The target is a putative bacterial pterin-4-alpha-carbinolamine dehydratase, and the design is a 78-residue minibinder.

Target sequence: MKLADEQCQPVPRDQTPLGSVQASELMNDIPGWSLREMALEREFAFSGFPEAMAFANRIADLAQAQDHHPDITISYDKVRLVLVTQRIHGLSRNDFILAAKINRLHSGAS

Starting binder: EEMVEAVLYMSARALERRPDDAPPRFLVEVVHEGQVQSYPSPQRSRREDDPGRVEFDLRFPASWLESADFEIRVRNLN

The predicted pose of the binder on its target:
């Protein structure tokens, strides 16, 4: 089963964050993302501000459906996303699931 | 002065303030040259064709888009 086909699940506050080895293995499933300070980061570039805003709103819809929300930063024609599971102060599988869904969404947006 | 208008939308549920005076689950901010406009609480306006969704109408000078520190942020507080 591909990560993008999974669904984000509730994360208990006492869950141990993914370790660096586990996270590094999952990075293979989300090309284009970077692992920084126990968070996932990717920047997407668009032809202009309207396209960047449209993508941000599609991310908001996806986050709503999965009940897992990235930090979104829109800087003119770029959208930077940061994924982390705040309640455990680290990464969970949800971060990788959402990153994979975002990659699928971006590749389909053309 | 030329103005940019943009719409950012979010779930009304995602914007709800928790009981016990907890902060909202996330914030919408517009940042320019150290100035921050923030939208920390749900807006009451809802679209008639999508009642579970609220919209943020962002309006700012077009020159802000060229500033190195211009950002629109959606910050997850949860």
């Amino acid at each position: 089963m591909k990560l993008a086909d999974e669904q984000c699940q509730p994360v208990p506050r006492d869950q141990t964050p993914l370790g660096s080895v586990q996270a590094s293995e999952l990075m293979n499933d989300i090309p284009g993302w970077s692992l920084r300070e126990m968070a996932l980061e990717r920047e997407f570039a668009f032809s202009g501000f309207p396209e960047a805003m449209a993508f941000a709103n599609r991310i908001a819809d996806l986050a709503q459906a999965q009940d897992h929300h990235p930090d979104i930063t829109i800087s003119y024609d770029k959208v930077r996303l940061v994924l982390v599971t705040q309640r455990i102060h680290g990464l969970s599988r949800n971060d990788f699931i959402l990153a994979a869904k975002i990659n699928r969404l971006h590749s389909g947006a053309s | 002065e030329e103005m940019v208008e943009a719409v950012l939308y979010m779930s009304a549920r995602a914007l709800e303030r928790r009981p016990d005076d907890a902060p909202p689950r996330f914030l919408v901010e517009v940042v320019h040259e150290g100035q921050v406009q923030s939208y920390p609480s749900p807006q009451r306006s809802r679209r008639e064709d999508d009642p579970g969704r609220v919209e943020f109408d962002l309006r700012f000078p077009a020159s802000w888009l060229e500033s190195a520190d211009f950002e629109i942020r959606v910050r997850n507080l949860n």

The site spans a target helix running from Phe49 past Gln64, a loop bearing Asp67 and His69, and a strand that includes Asp71 to Ile74. Each round mutates the template, meaning the best design so far, and is compared with it. Every structure and effect described here is computed, not measured.

## Round 1: Positions 6, 19 and 37

Does Ala6Val/Pro19Gly/Gln37Leu bring a gain, a loss or no change? Essentially no change is predicted. In the binder's first strand, Ala6 rests on target Phe49, and the larger valine also reaches Met53, to no evident benefit. Positions 19 and 37 make no lasting contact before or after. The starting design remains the template.

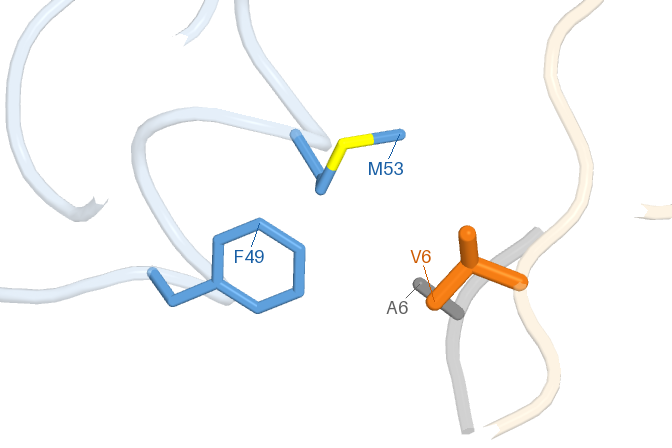
Ala6Val beside target Phe49 and Met53, with the old side chain gray, the new one orange and target residues blue. The close-ups each come from a single predicted structure, whose polar contacts are dashed; the text follows the consensus of the predictions, so the two can differ.

## Round 2: Positions 72 and 78

Does Ile72Arg/Asn78Asp make the binder stick better? No, predicted binding is far worse, and the variant cannot be placed reliably. Binder Ile72, in the fifth strand, packs against target Phe49 and Ile74 and pairs backbones with the latter, whereas Asn78 only grazes the target. Forcing a charge into that hydrophobic patch is the likelier problem, though the mutations are not tested separately.

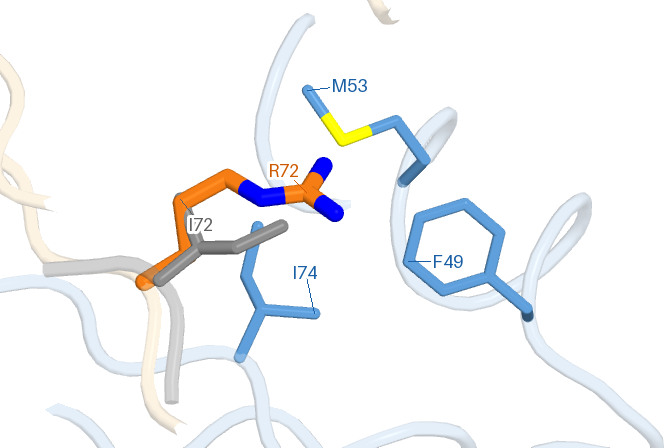
Ile72Arg with target Phe49, Met53 and Ile74.

## Round 3: Positions 14, 25 and 74

Does Ala14Ile/Arg25Glu/Val74Leu leave binding unchanged? No, predicted binding goes down. Binder Leu74 keeps valine's packing and backbone pairing with target Ile72. Position 14 loses a faint touch on target His69, and position 25 stays clear of the interface. Leucine favors strands less than valine does, but the contacts offer no clear explanation.

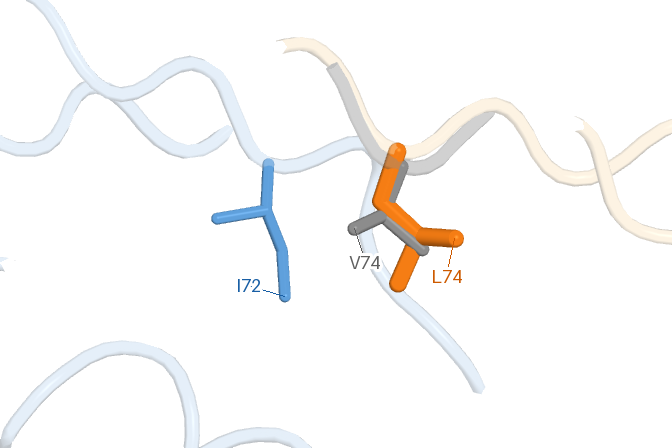
Val74Leu next to target Ile72.

## Round 4: Positions 18, 71 and 73

Is binding impaired by Arg18Tyr/Glu71Tyr/Arg73Leu? No, it is predicted to be preserved. Binder Tyr71 lies on target Thr73 as glutamate did, position 73 still just brushes the target strand, and position 18 remains out of contact. Binder Arg75 gains a salt bridge to target Asp71, while Val74 loses its packing and Asn76 a hydrogen bond. These shifts may cancel, and the template stays.

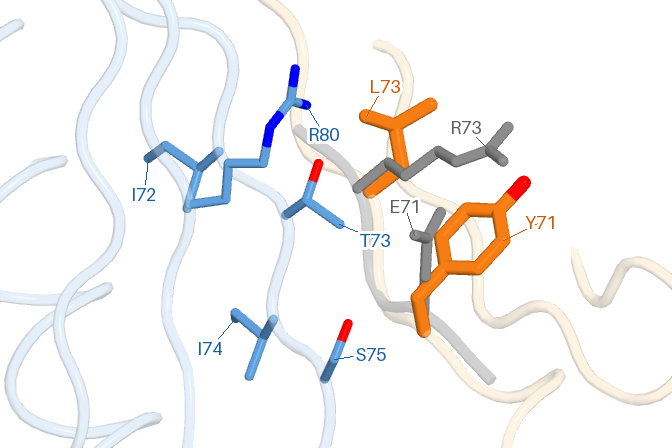
Glu71Tyr/Arg73Leu along target Ile72, Thr73 and Ile74.

## Round 5: Positions 15, 24 and 53

Does Leu15Lys/Pro24Met/Arg53Thr compromise binding? It doesn't; it strengthens predicted binding, and the variant becomes the template. Two previously idle binder loop positions now engage: Lys15 packs against target Asp67, whose charge it complements, and Met24 against His69. Thr53 gives up arginine's salt bridge to target Asp61.

Elsewhere, binder Met10 settles on target Ala60, and Arg75 bonds to target Asp71 and the Ile72 backbone, while Tyr9 loses some packing and Asn76 a hydrogen bond. The new contacts plausibly outweigh the losses, but no single mutation can be credited.

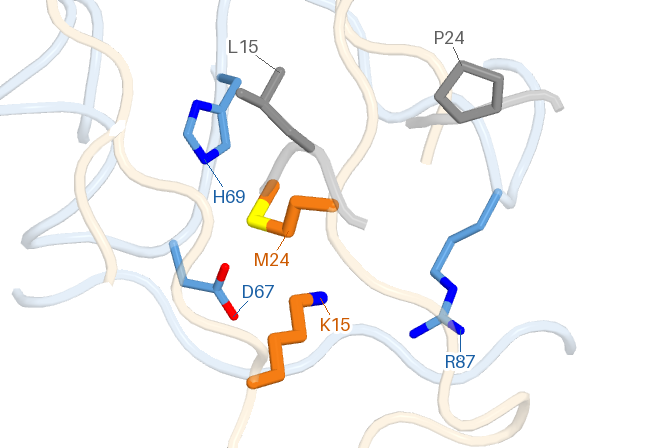
Leu15Lys/Pro24Met near target Asp67 and His69, with the old binder laid onto the new pose.

## Round 6: Positions 11 and 75

Is Ser11Thr/Arg75Phe a gain, a loss or neither? It is a predicted loss. Binder Ser11 packs on and hydrogen-bonds to target Gln64, which threonine hardly reaches. Phe75 still lies against target Asp71, but cannot reproduce arginine's salt bridge or its hydrogen bonds to target Thr73 and the Ile72 backbone. Losing that polar network probably contributes.

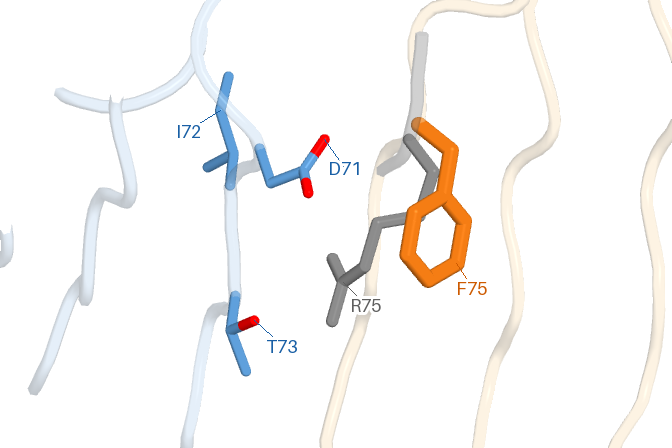
Arg75Phe facing target Asp71, Ile72 and Thr73.

## Round 7: Positions 71, 72 and 76

Would Glu71Arg/Ile72Lys/Asn76Arg give a better grip on the target? No, predicted binding is far worse, with no trustworthy placement. In the template, these fifth-strand residues rest on target Thr73, the Phe49 and Ile74 patch, and His69, respectively. As in round 2, a positive charge replaces binder Ile72, suggesting that this position needs a hydrophobic side chain, although the other new charges may also matter.

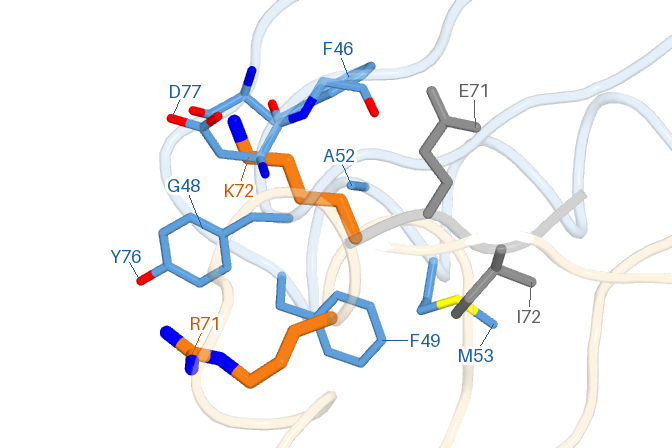
Ile72Lys/Glu71Arg near target Phe49, Met53 and Tyr76, with the variant laid onto the earlier design's pose.

## Round 8: Positions 11, 20 and 50

Is binding unchanged by Ser11Ala/Asp20Glu/Asp50Ala? Yes, the prediction is about level, so the template stays. Binder Ala11 packs on target Gln64 without serine's hydrogen bond, which therefore looks dispensable. Loop positions 20 and 50 have no stable contacts either way, and binder Lys15 loses its packing on target Asp67.

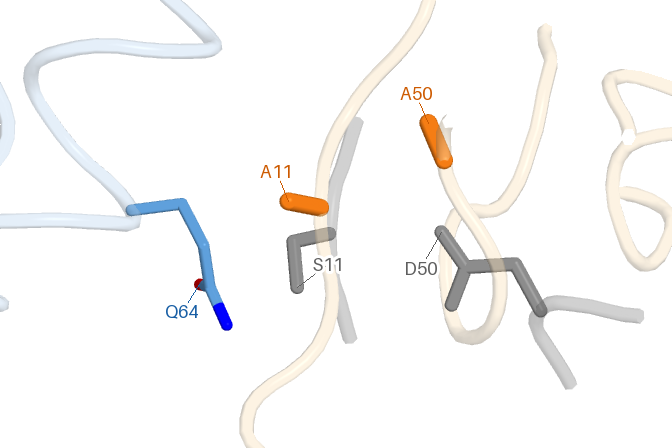
Ser11Ala/Asp50Ala, shown with target Gln64.

## Round 9: Positions 8, 60 and 74

Does Leu8Thr/Phe60Tyr/Val74Ile impair binding? Yes, severely in the prediction, which finds no dependable arrangement for the complex. In the template, binder Leu8 covers target Met53, Phe60 meets Phe49, and Val74 sits on target Ile72. The mutations bring hydroxyl groups to the first two hydrophobic contacts and extra bulk to the third. Any of these could be responsible.

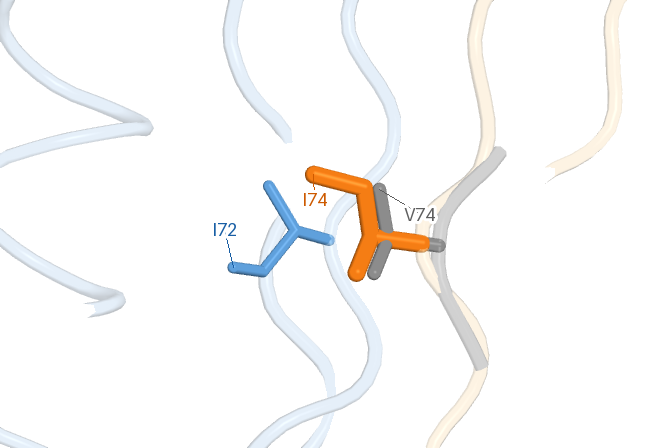
Val74Ile against target Ile72.

## Round 10: Positions 11 and 26

Is binding compromised by Ser11Ala/Phe26Trp? No, it is predicted to strengthen, and this becomes the template. Binder Ala11 again keeps only the packing on target Gln64, and Trp26, in the second strand, offers target His69 a broader ring than phenylalanine did. The binder's Gly52 backbone gains a hydrogen bond to Gln64, while Asn76 leaves His69. Since Ser11Ala brought no gain alongside other mutations in round 8, tryptophan is the likelier contributor.

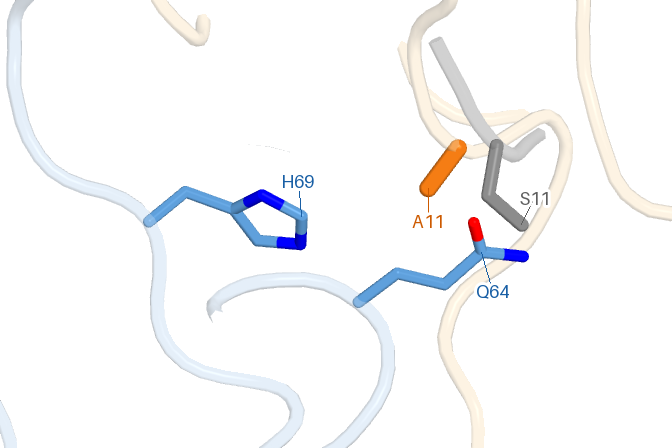
Ser11Ala with target Gln64 and His69.

## Round 11: Positions 39, 44 and 52

Gain, loss or no change from Tyr39Phe/Arg44Pro/Gly52Asp? The prediction is a gain, and these loop mutations join the template. Binder positions 39 and 44 stay out of contact, and Asp52 keeps glycine's backbone hydrogen bond to target Gln64. What is new is a salt bridge from unmutated binder Arg47 to target Asp61. Adding proline and removing glycine may stiffen the loop in a shape that presents this arginine.

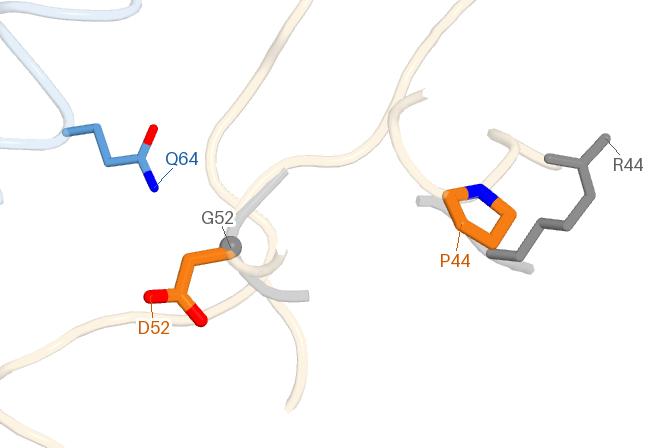
Gly52Asp/Arg44Pro, shown with target Gln64.

## Round 12: Positions 10, 14 and 16

Does Met10Gln/Ala14Ser/Glu16Asp help the binder hold on? No, predicted binding stays roughly where it was. Binder Gln10 only skims target Ala60, where methionine packed, and position 14 remains marginal. Asp16 loses glutamate's packing on target Pro10 and its backbone hydrogen bond to Asp67, yet stays near that like charge. New contacts from binder Tyr9 to target Asn57 and binder Thr53 to target Gln64 may compensate.

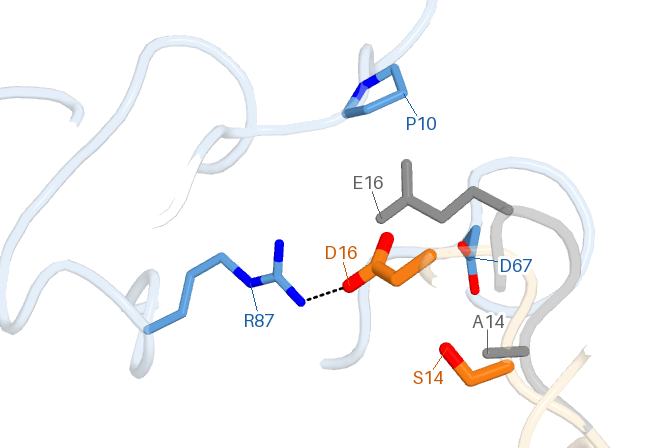
Glu16Asp/Ala14Ser near target Pro10, Asp67 and Arg87.

## Round 13: Positions 16 and 17

Does Glu16Asp/Arg17Gly leave binding as it is? Yes, it is predicted to be about the same. Binder Asp16 keeps the backbone bond to target Asp67 and trades Pro10 packing for a salt bridge with target Arg87. Gly17 comes just within reach of the target, where arginine made no lasting contact. The better charge pairing yields no evident advantage.

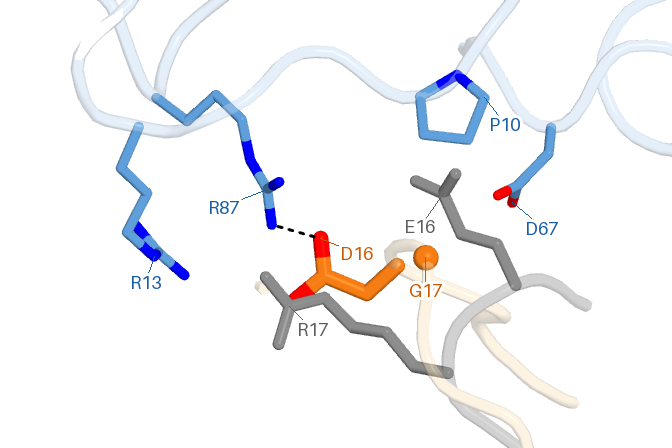
Glu16Asp/Arg17Gly among target Pro10, Asp67 and Arg87, with the old binder laid onto the new pose.

## Round 14: Positions 16 and 20

Is binding impaired by Glu16Asp/Asp20Glu? No, predicted binding holds steady. Binder Asp16 retains both the backbone bond and the like-charge proximity to target Asp67, but no longer packs on Pro10. Position 20 remains uninvolved, so the Pro10 contact appears to be worth little.

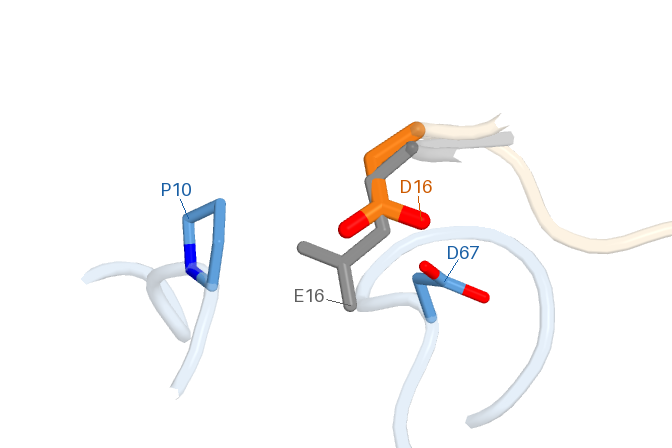
Glu16Asp beside target Pro10 and Asp67.

## Round 15: Positions 16 and 47

Does Glu16Ile/Arg47His compromise binding? Yes, predicted binding weakens. Binder Ile16 packs on target Pro10 and removes the like charge near Asp67, but loses the backbone bond there. His47, shorter than arginine and mostly neutral, drops the salt bridge to target Asp61. Because round 12 tolerated losing that backbone bond, the salt bridge is the stronger suspect.

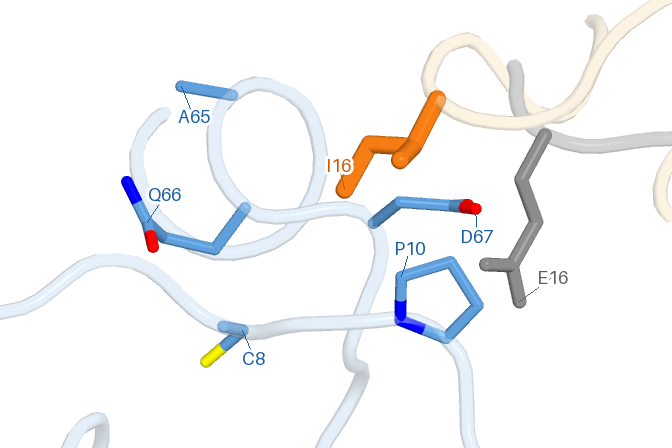
Glu16Ile near target Pro10, Gln66 and Asp67.

## Round 16: Positions 16, 17 and 62

Does Glu16Asp/Arg17Gly/Ala62Lys gain or lose anything? No real change is predicted. Binder Asp16 leaves target Pro10 and Asp67 for a salt bridge and backbone hydrogen bond with Arg87. Gly17 makes only glancing contact, and helix position 62 makes none that lasts. This loop seems able to switch partners at little cost, and the template stays.

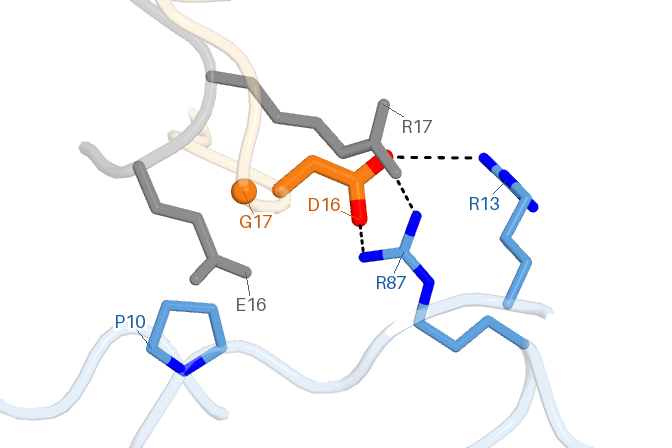
Glu16Asp/Arg17Gly near target Pro10 and Arg87, with the old binder laid onto the new pose.

## Round 17: Positions 15, 52 and 65

Does Lys15Tyr/Asp52His/Leu65Tyr make the binder stick better? No, it makes predicted binding worse. Binder Lys15 packs on target Asp67 and bonds to it through the backbone, whereas tyrosine scarcely meets it. His52 preserves the backbone bond to target Gln64, and Tyr65, in the binder's helix, packs on target Phe49 and Tyr76 as leucine did. Losing lysine is the most visible cost, though the other mutations may contribute.

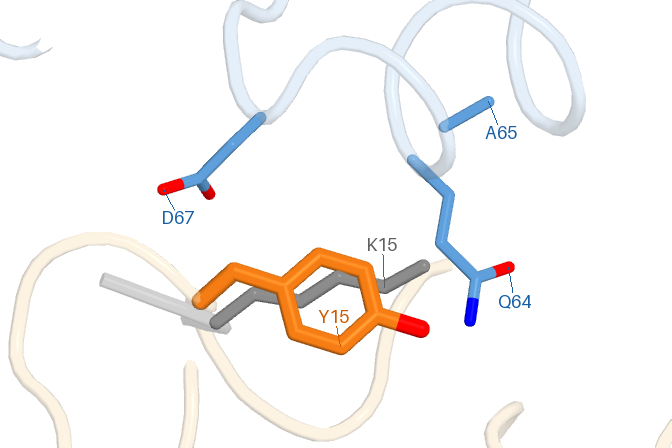
Lys15Tyr beside target Gln64, Ala65 and Asp67.

## What this target wants

The best design is the round 11 template, which carries Ser11Ala/Leu15Lys/Pro24Met/Phe26Trp/Tyr39Phe/Arg44Pro/Gly52Asp/Arg53Thr. It is predicted to bind far better than the start, with a confidently modelled interface.

Final binder: EEMVEAVLYMAARAKERRPDDAPMRWLVEVVHEGQVQSFPSPQPSRREDDPDTVEFDLRFPASWLESADFEIRVRNLN

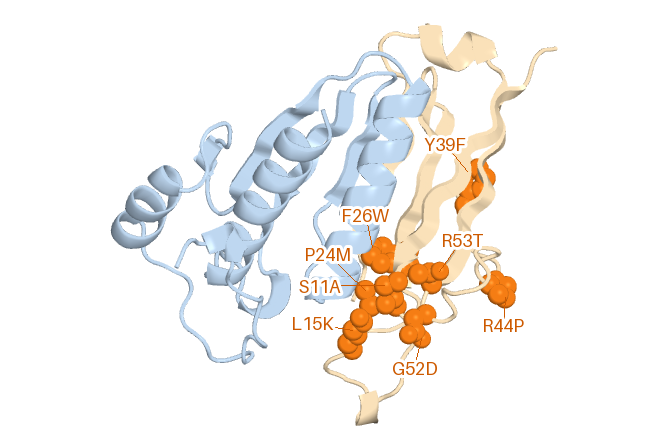
The whole final complex, with the target pale blue, the binder pale orange and side chains that differ from the start as orange spheres.

The predictions favor a hydrophobic center, with binder Leu8, Phe60, Leu65 and Ile72 covering target Phe49, Met53 and their neighbors. Backbone hydrogen bonds frame it: binder Ile72 and Val74 pair with the target strand, and Val7 and Tyr9 bond to target Asn57.

Around that center, they favor positive side chains facing the target's aspartates, with binder Lys15 at Asp67, Arg47 at Asp61 and Arg75 at Asp71. Binder Met24 and Trp26 supply broad packing on target His69, and a small residue at binder position 11 suffices against Gln64. Binder position 16 accepts either acidic side chain.

Because mutations came in groups, the cautions are inferences. The predictions argue most strongly against a positive charge at binder position 72. They also discourage adding polar groups at positions 8 and 60, enlarging Val74, and replacing the positive residues that face the target's aspartates.